Student: How does a nanobody hold on to a patch where nonpolar side chains lie among polar groups that water already satisfies? The target is an SgcJ/EcaC family oxidoreductase from Alphaproteobacteria, possibly just one domain of it.

Target sequence: MRLARYSVPLLLLTAVVFVRSAMAQDLSPDAATRSEIFALVAAEDKAWNSGNAEEFGARVLPNVVFTNIVGMFTVGREPFLRQHRTIFSTIYKGSTNHQTVQHITLLKPDVAIVDTLSVVRGAQHVLPGIQLIDGAIHTRLEQVLVRRKDGWWVASFHNVAVNPVADQPPPTQ

Starting nanobody: QVQLVESGGGLVQVGGSLRLSCVVSGSDFVIYNVGWYRQAPGKRREMVADINFLEEIKYAGSVKGRFTISRDNAKKTSYLQMNNVKPEDTGVYYCRLSSRRTYWGQGTQVTVSS

Modelled complex:
């Protein structure tokens, strides 16, 4: 009398489930996207250096949100252009601007944030509360960019003056 | 030190014109907001016109279309052109210079006669 034990071998099907976690997508901009955004920033510097407000605002949206370094706030391309025409003919006449790209955040393929360190030299007038660093006005500019069929456009232009009490970057060698 | 000197006040007939000047010394005028205020006897000082350092202009409703504020940064001077003046425009006109601090001139009298 043989009792047959049926051992069913439990074949664990090790399905290697590659869980595509929704990666917190730190989208790094590709070389083409970086080149386009660097060109936008370089065109802003060129326009500043020629005192041309229309060129400086050539890529702002009609509804651009603008905050200047003293906390004045506007919505629209026209007040953006008017402020820059005024500063280029008055307090910043003959000045130069040089932006260094610090970071590009790609939120979506068509939405980016570019953060620059801006250095304005040769300002003839300095607004109250702005402190010079090495004889120049330093600002941290953040721009929110949206891509359209004809390139990147500025949706938000937000500038902050660097306070040397709070931010004293080491001298570059 | 900052000084503001108004001039150009005086007697003017109803419907006439007058130009006030405010000459500023002892400041970097370009970075300041400039305003014109007026005070009639027994009344509070009221804003008439303002022009900020970005050349944005505001007027009191009672003077809009009749008065024009301007600034000449090279001369450190603000002007108030008063046209079609009315009896209610009578008062002492003060120049105001403002940013972090506020400075006032001594005032210039404007009297509108019938």
């Amino acid at each position: 009398m043989r009792l047959a034990r049926y051992s069913v071998p439990l074949l664990l099907l090790t399905a290697v489930v590659f869980v595509r976690s929704a990666m917190a997508q730190d989208l790094s901009p590709d070389a083409a996207t970086r080149s386009e955004i660097f060109a936008l920033v370089a065109a802003e510097d060129k326009a500043w250096n020629s005192g041309n407000a229309e060129e400086f605002g050539a890529r702002v949206l009609p509804n651009v949100v603008f905050t200047n370094i003293v906390g004045m706030f506007t919505v629209g391309r026209e007040p953006f252009l008017r402020q820059h025409r005024t500063i280029f003919s008055t307090i910043y006449k003959g000045s130069t601007n040089h932006q260094t790209v610090q970071h590009i955040t790609l939120l979506k393929p068509d939405v980016a944030i570019v953060d620059t360190l801006s250095v304005v030299r040769g300002a003839q007038h300095v607004l109250p509360g702005i402190q010079l660093i090495d004889g120049a006005i330093h600002t941290r500019l953040e721009q929110v960019l949206v891509r359209r069929k004809d390139g990147w456009w500025v949706a938000s232009f937000h500038n902050v003056a660097v306070n040397p009490v709070a931010d004293q970057p080491p001298p570059t060698q | 030190q900052v000084q503001l000197v108004e001039s150009g006040g005086g007697l003017v007939q109803v419907g006439g014109s007058l130009r006030l000047s405010c000459v500023v010394s002892g400041s970097d005028f370009v970075i300041y907001n400039v305003g014109w205020y007026r005070q009639a006897p027994g009344k509070r000082r009221e804003m008439v016109a303002d022009i900020n350092f970005l050349e944005e202009i505001k007027y009191a409703g009672s003077v809009k279309g009749r008065f024009t504020i301007s600034r000449d940064n090279a001369k450190k001077t603000s002007y108030l052109q008063m046209n079609n003046v009315k009896p209610e425009d009578t008062g002492v006109y003060y120049c105001r210079l403002s940013s972090r601090r506020t400075y006032w001139g001594q005032g210039t009298q404007v009297t509108v006669s019938s």

Tutor: It has to cover nonpolar surface without crowding it or stranding polar groups. The target offers Met72 on a strand, Gln83 and Thr86 in a helix, and loop residues including Val70, Ile91, His125, Leu127 and Pro128. Numbering runs sequentially along each chain, with no antibody scheme. Every structure and binding effect here is computed, so however reasonable, none is a measurement. Each variant is compared with the baseline, the best design up to that point.

Student: What does Ile31→Met do, in the binder's CDR1?

Tutor: It brings a large predicted loss. Ile31 rests against the target's Leu127 and Pro128, whereas the methionine variant has no reliable modelled pose. Both side chains are nonpolar, so shape may be the issue: methionine is longer, more flexible and unbranched.

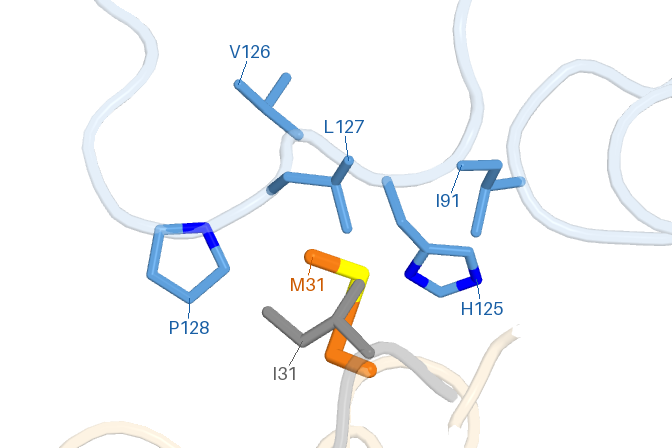
Ile31→Met near the target's His125, Leu127 and Pro128, with the old side chain gray, the new one orange and target residues blue. Throughout, dashed lines are the polar contacts of just the one model drawn; the discussion ignores those that don't recur across predictions.

Student: And Asn52→Ser, in CDR2?

Tutor: The prediction is a loss. Asparagine only grazes the target's Met72, and so does serine, so the contacts don't explain it. Asn52 might help shape its own loop, but that is conjecture.

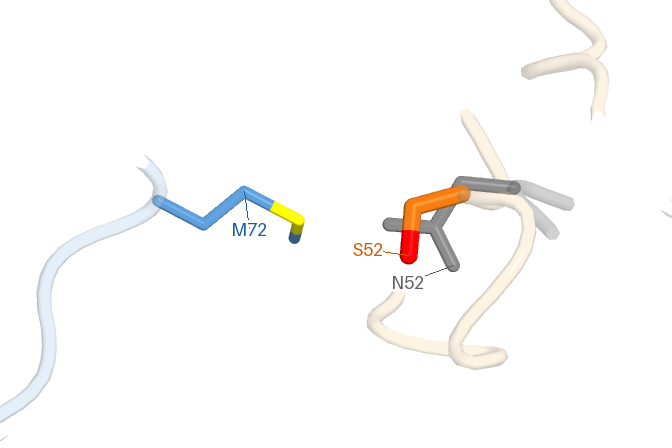
Asn52→Ser beside the target's Met72.

Student: What about Glu55→Asp, further along that loop?

Tutor: Predicted binding is essentially unchanged. Glu55 lies against the target's Thr86, which the shorter aspartate hardly reaches. That contact seems to contribute little, though this swap keeps the negative charge and so says nothing about it. The baseline keeps glutamate.

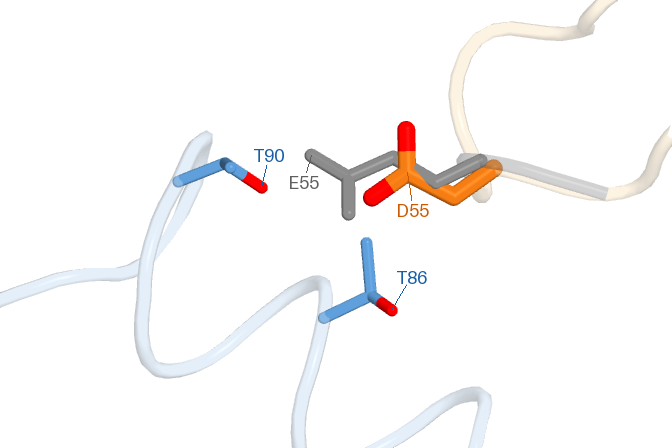
Glu55→Asp near the target's Thr86 and Thr90.

Student: How does Leu54→Tyr fare, next door?

Tutor: A large loss is predicted. Leu54 sits against the target's Met72 and Gln83, spanning strand and helix. With tyrosine the binder can't be placed with confidence. A long, rigid ring ending in a hydroxyl may not fit where the compact leucine does.

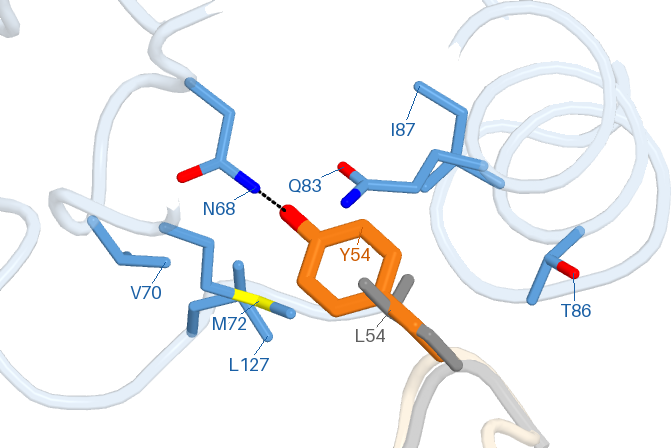
Leu54→Tyr among target residues including Met72, Gln83, Thr86 and Ile87.

Student: And Leu54→His?

Tutor: That is also a large predicted loss. No dependable pose emerges to replace leucine's contacts with Met72 and Gln83. Histidine is smaller than tyrosine, so length alone is an unlikely explanation. Both are flat rings bearing polar atoms, which suggests that this spot prefers an aliphatic side chain.

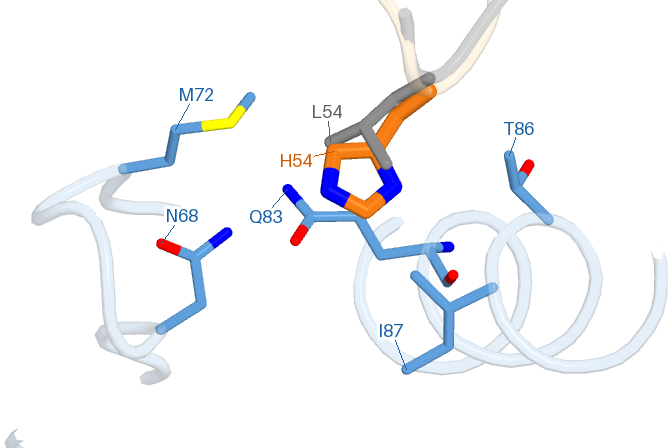
Leu54→His near the target's Asn68, Met72, Gln83 and Ile87.

Student: Back in CDR1, what happens with Val30→Ala?

Tutor: The variant suffers a large predicted loss. Val30 leans on the target's His125, while the alanine version has no trustworthy placement. Taking away valine's two methyl groups probably leaves too little side chain to cover the histidine.

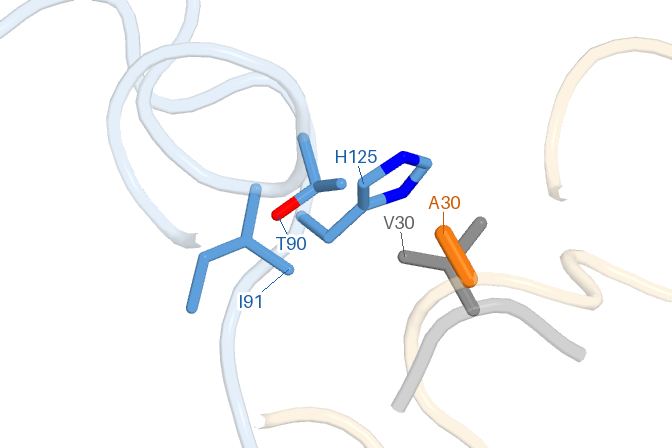
Val30→Ala near the target's Thr90, Ile91 and His125.

Student: What does Ser99→Trp do in CDR3?

Tutor: It makes no appreciable difference to predicted binding. Serine just brushes the target's Pro128. Tryptophan lies against Val70, Leu127 and Pro128 and hydrogen-bonds to the Pro128 backbone, while the binder's Phe53 picks up a contact with the target's Ile91. The cost of settling such a large ring may offset all this. A fuller set of contacts need not mean a better design, and the swap is not kept.

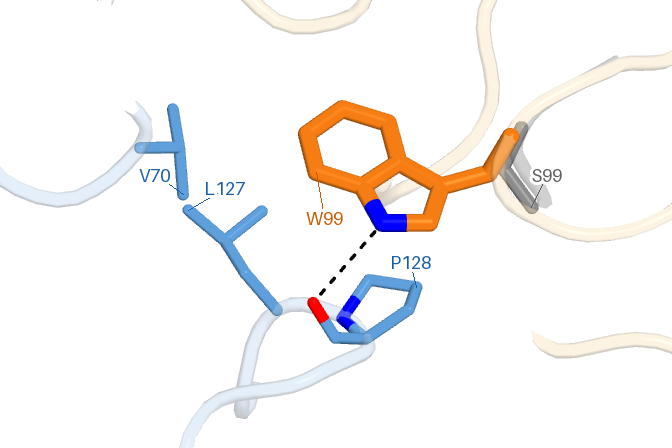
Ser99→Trp with the target's Val70, Leu127 and Pro128.

Student: And Ser99→Asn?

Tutor: Again the prediction stays about level. Asparagine meets Pro128 more fully than serine does, to no evident benefit. Position 99 appears to accept quite different side chains, and the baseline retains serine.

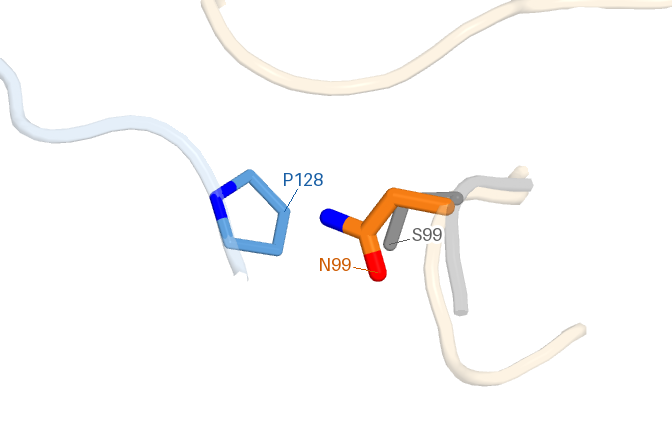
Ser99→Asn beside the target's Pro128.

Student: What comes of Phe53→Leu, in CDR2?

Tutor: It gives a large predicted loss. Phe53 lies against the target's Met72 and Leu127, and with leucine the modelled arrangement becomes uncertain. Leucine is nonpolar too, but probably lacks the reach and broad face needed to join those side chains.

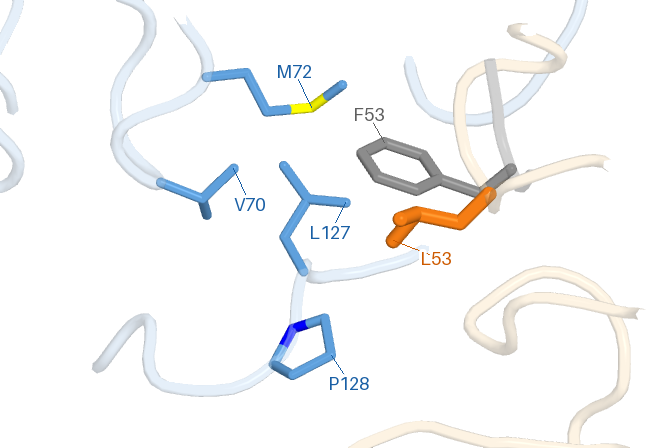
Phe53→Leu near the target's Val70, Met72, Leu127 and Pro128.

Student: What about Ile31→Val, in CDR1?

Tutor: That yields a predicted gain. Valine keeps isoleucine's contacts with the target's Leu127 and Pro128 and adds His125. It is one carbon smaller but still branches next to the backbone, which may let CDR1 settle closer to the target's loop. A tight space would also fit the result with the longer methionine. This variant becomes the baseline.

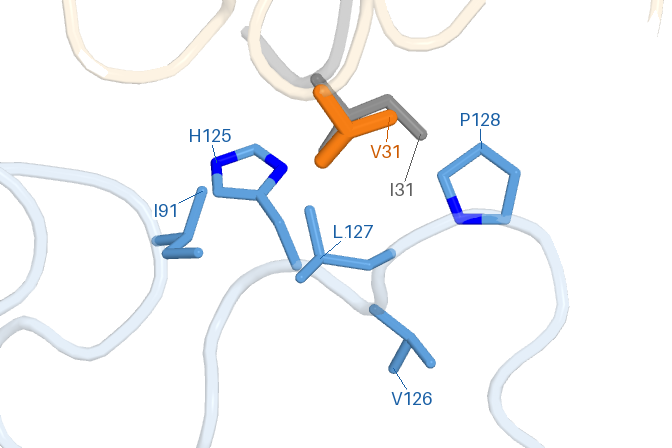
Ile31→Val near the target's His125, Val126, Leu127 and Pro128.

Student: With Val31 in place, how does Phe53→Leu fare?

Tutor: Once more the predicted loss is large. In this baseline Phe53 touches the target's Val70 and Ile91 as well as Met72 and Leu127, and leucine again leaves no convincing pose. Getting the same outcome in both backgrounds strengthens the inference that the ring anchors this nonpolar cluster.

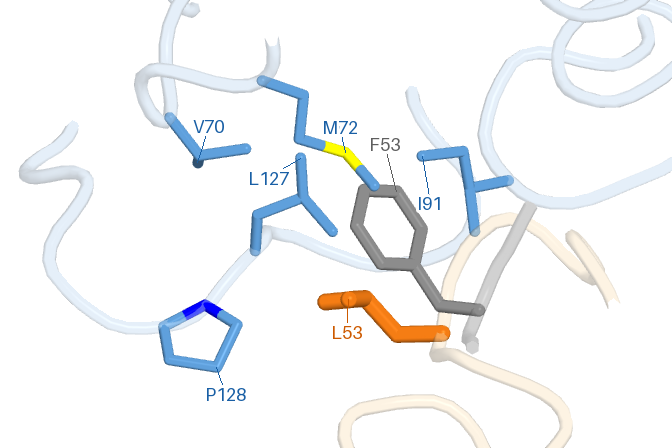
Phe53→Leu among the target's Val70, Met72, Ile91 and Leu127.

Student: And Val30→Ile, in CDR1?

Tutor: A gain is predicted. Val30 now contacts the target's Ile91 as well as His125, and isoleucine has the same partners. Its extra carbon may fill the space between them better, which agrees with the loss on shrinking to alanine. So neighbouring positions seem to want opposite adjustments, larger at 30 and smaller at 31. The baseline now carries Ile31→Val/Val30→Ile.

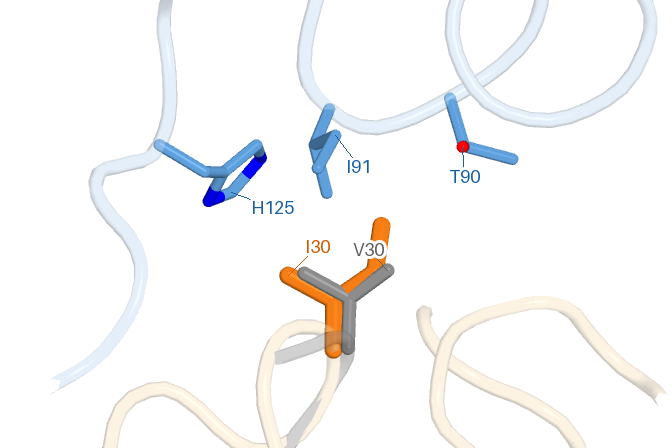
Val30→Ile near the target's Thr90, Ile91 and His125.

Student: What does reversing a charge with Arg101→Glu do, in CDR3?

Tutor: Predicted binding holds roughly steady. Neither arginine nor glutamate makes a lasting contact with the target, so the charge here probably matters little to the interface. Arginine stays.

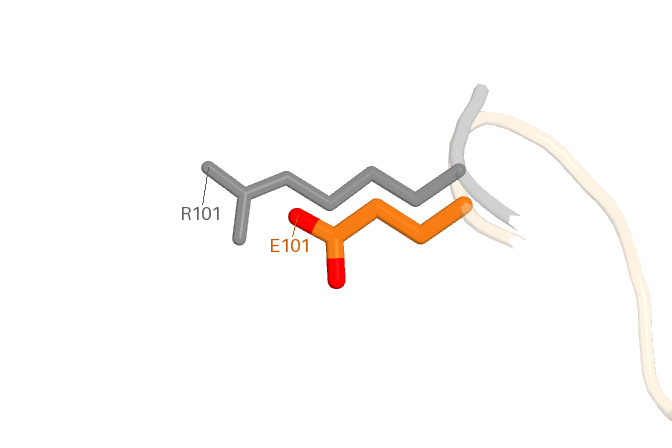
Arg101→Glu, with no target residue close enough to be drawn.

Student: How about Tyr32→Arg, in CDR1?

Tutor: This one comes out as a predicted loss. Tyr32 rests on the target's Pro128, which arginine scarcely touches. Aromatic faces often pair well with proline rings, and a flexible, charged side chain is probably a poor substitute.

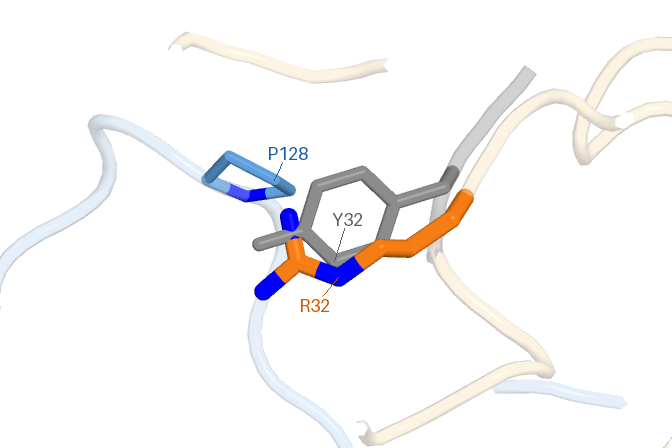
Tyr32→Arg beside the target's Pro128.

Student: And Arg100→Ile, in CDR3?

Tutor: The result is a predicted gain. Arg100 contacts the target's Pro128 and Gly129, while isoleucine keeps only Pro128. A compact hydrocarbon may suit the proline better, with no charge to pull away from water and less flexibility to give up. The swap joins the baseline.

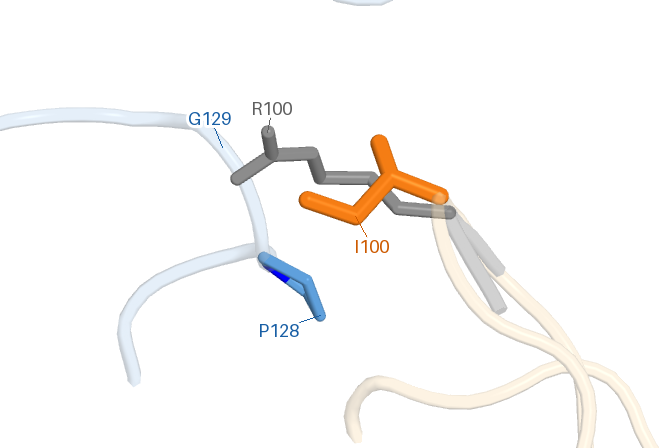
Arg100→Ile near the target's Pro128 and Gly129.

Student: What happens with Asp28→Leu, in CDR1?

Tutor: There the prediction is a large loss. Asp28 both presses against the target's His125 and hydrogen-bonds to it, and the leucine variant has no well-defined pose. Leucine has a similar branched outline but no polar atoms in its side chain, so the missing hydrogen bond is a likely cause. Aspartate stays.

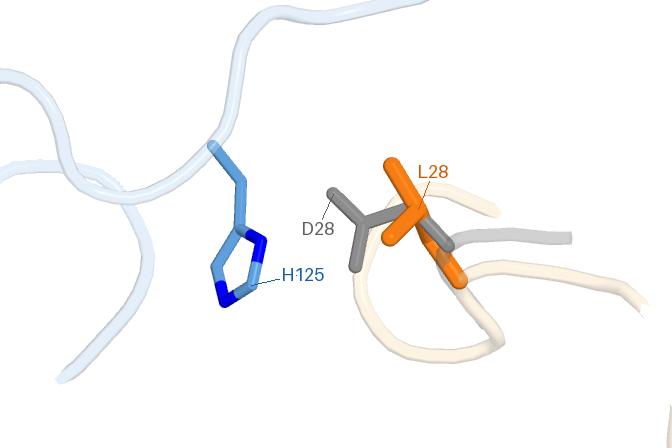
Asp28→Leu beside the target's His125.

Student: Which design comes out best overall?

Tutor: The one carrying Val30→Ile/Ile31→Val/Arg100→Ile. It shows a large predicted gain over the start, and its interface is modelled with confidence.

Final nanobody: QVQLVESGGGLVQVGGSLRLSCVVSGSDFIVYNVGWYRQAPGKRREMVADINFLEEIKYAGSVKGRFTISRDNAKKTSYLQMNNVKPEDTGVYYCRLSSIRTYWGQGTQVTVSS

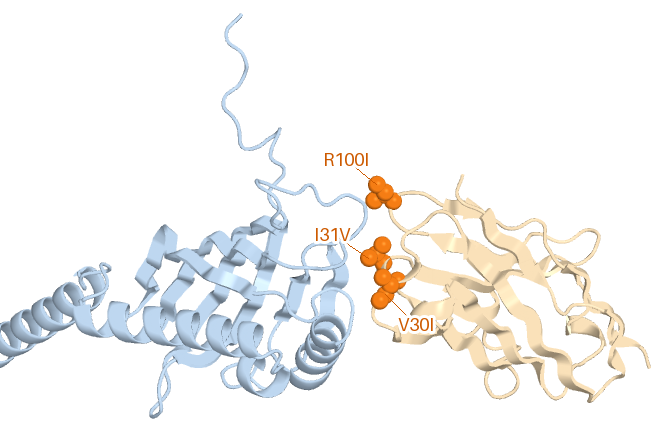
The whole final complex, with the target pale blue, the binder pale orange and the side chains that differ from the start as orange spheres.

Student: So what does this target want from a binder?

Tutor: The predictions favor closely fitted nonpolar side chains, along with a polar partner for the target's His125. In CDR1, that means Asp28 to hydrogen-bond to the histidine, Ile30 against Ile91 and His125, and the smaller Val31 against His125, Leu127 and Pro128. In CDR2, they favor the aromatic Phe53 on the target's Val70, Met72, Ile91 and Leu127, and the aliphatic Leu54 on Met72 and Gln83. The target's Pro128 is best served by the binder's Tyr32 and Ile100, with arginine less favored at both positions.

They argue against leucine at binder positions 28 or 53, alanine at 30, methionine at 31 and polar rings at 54. They also prefer asparagine to serine at 52, for unclear reasons. Positions 55, 99 and 101 tolerate the swaps tried without a predicted gain, so the favored approach is to get size and shape right at the core positions before seeking extra contacts.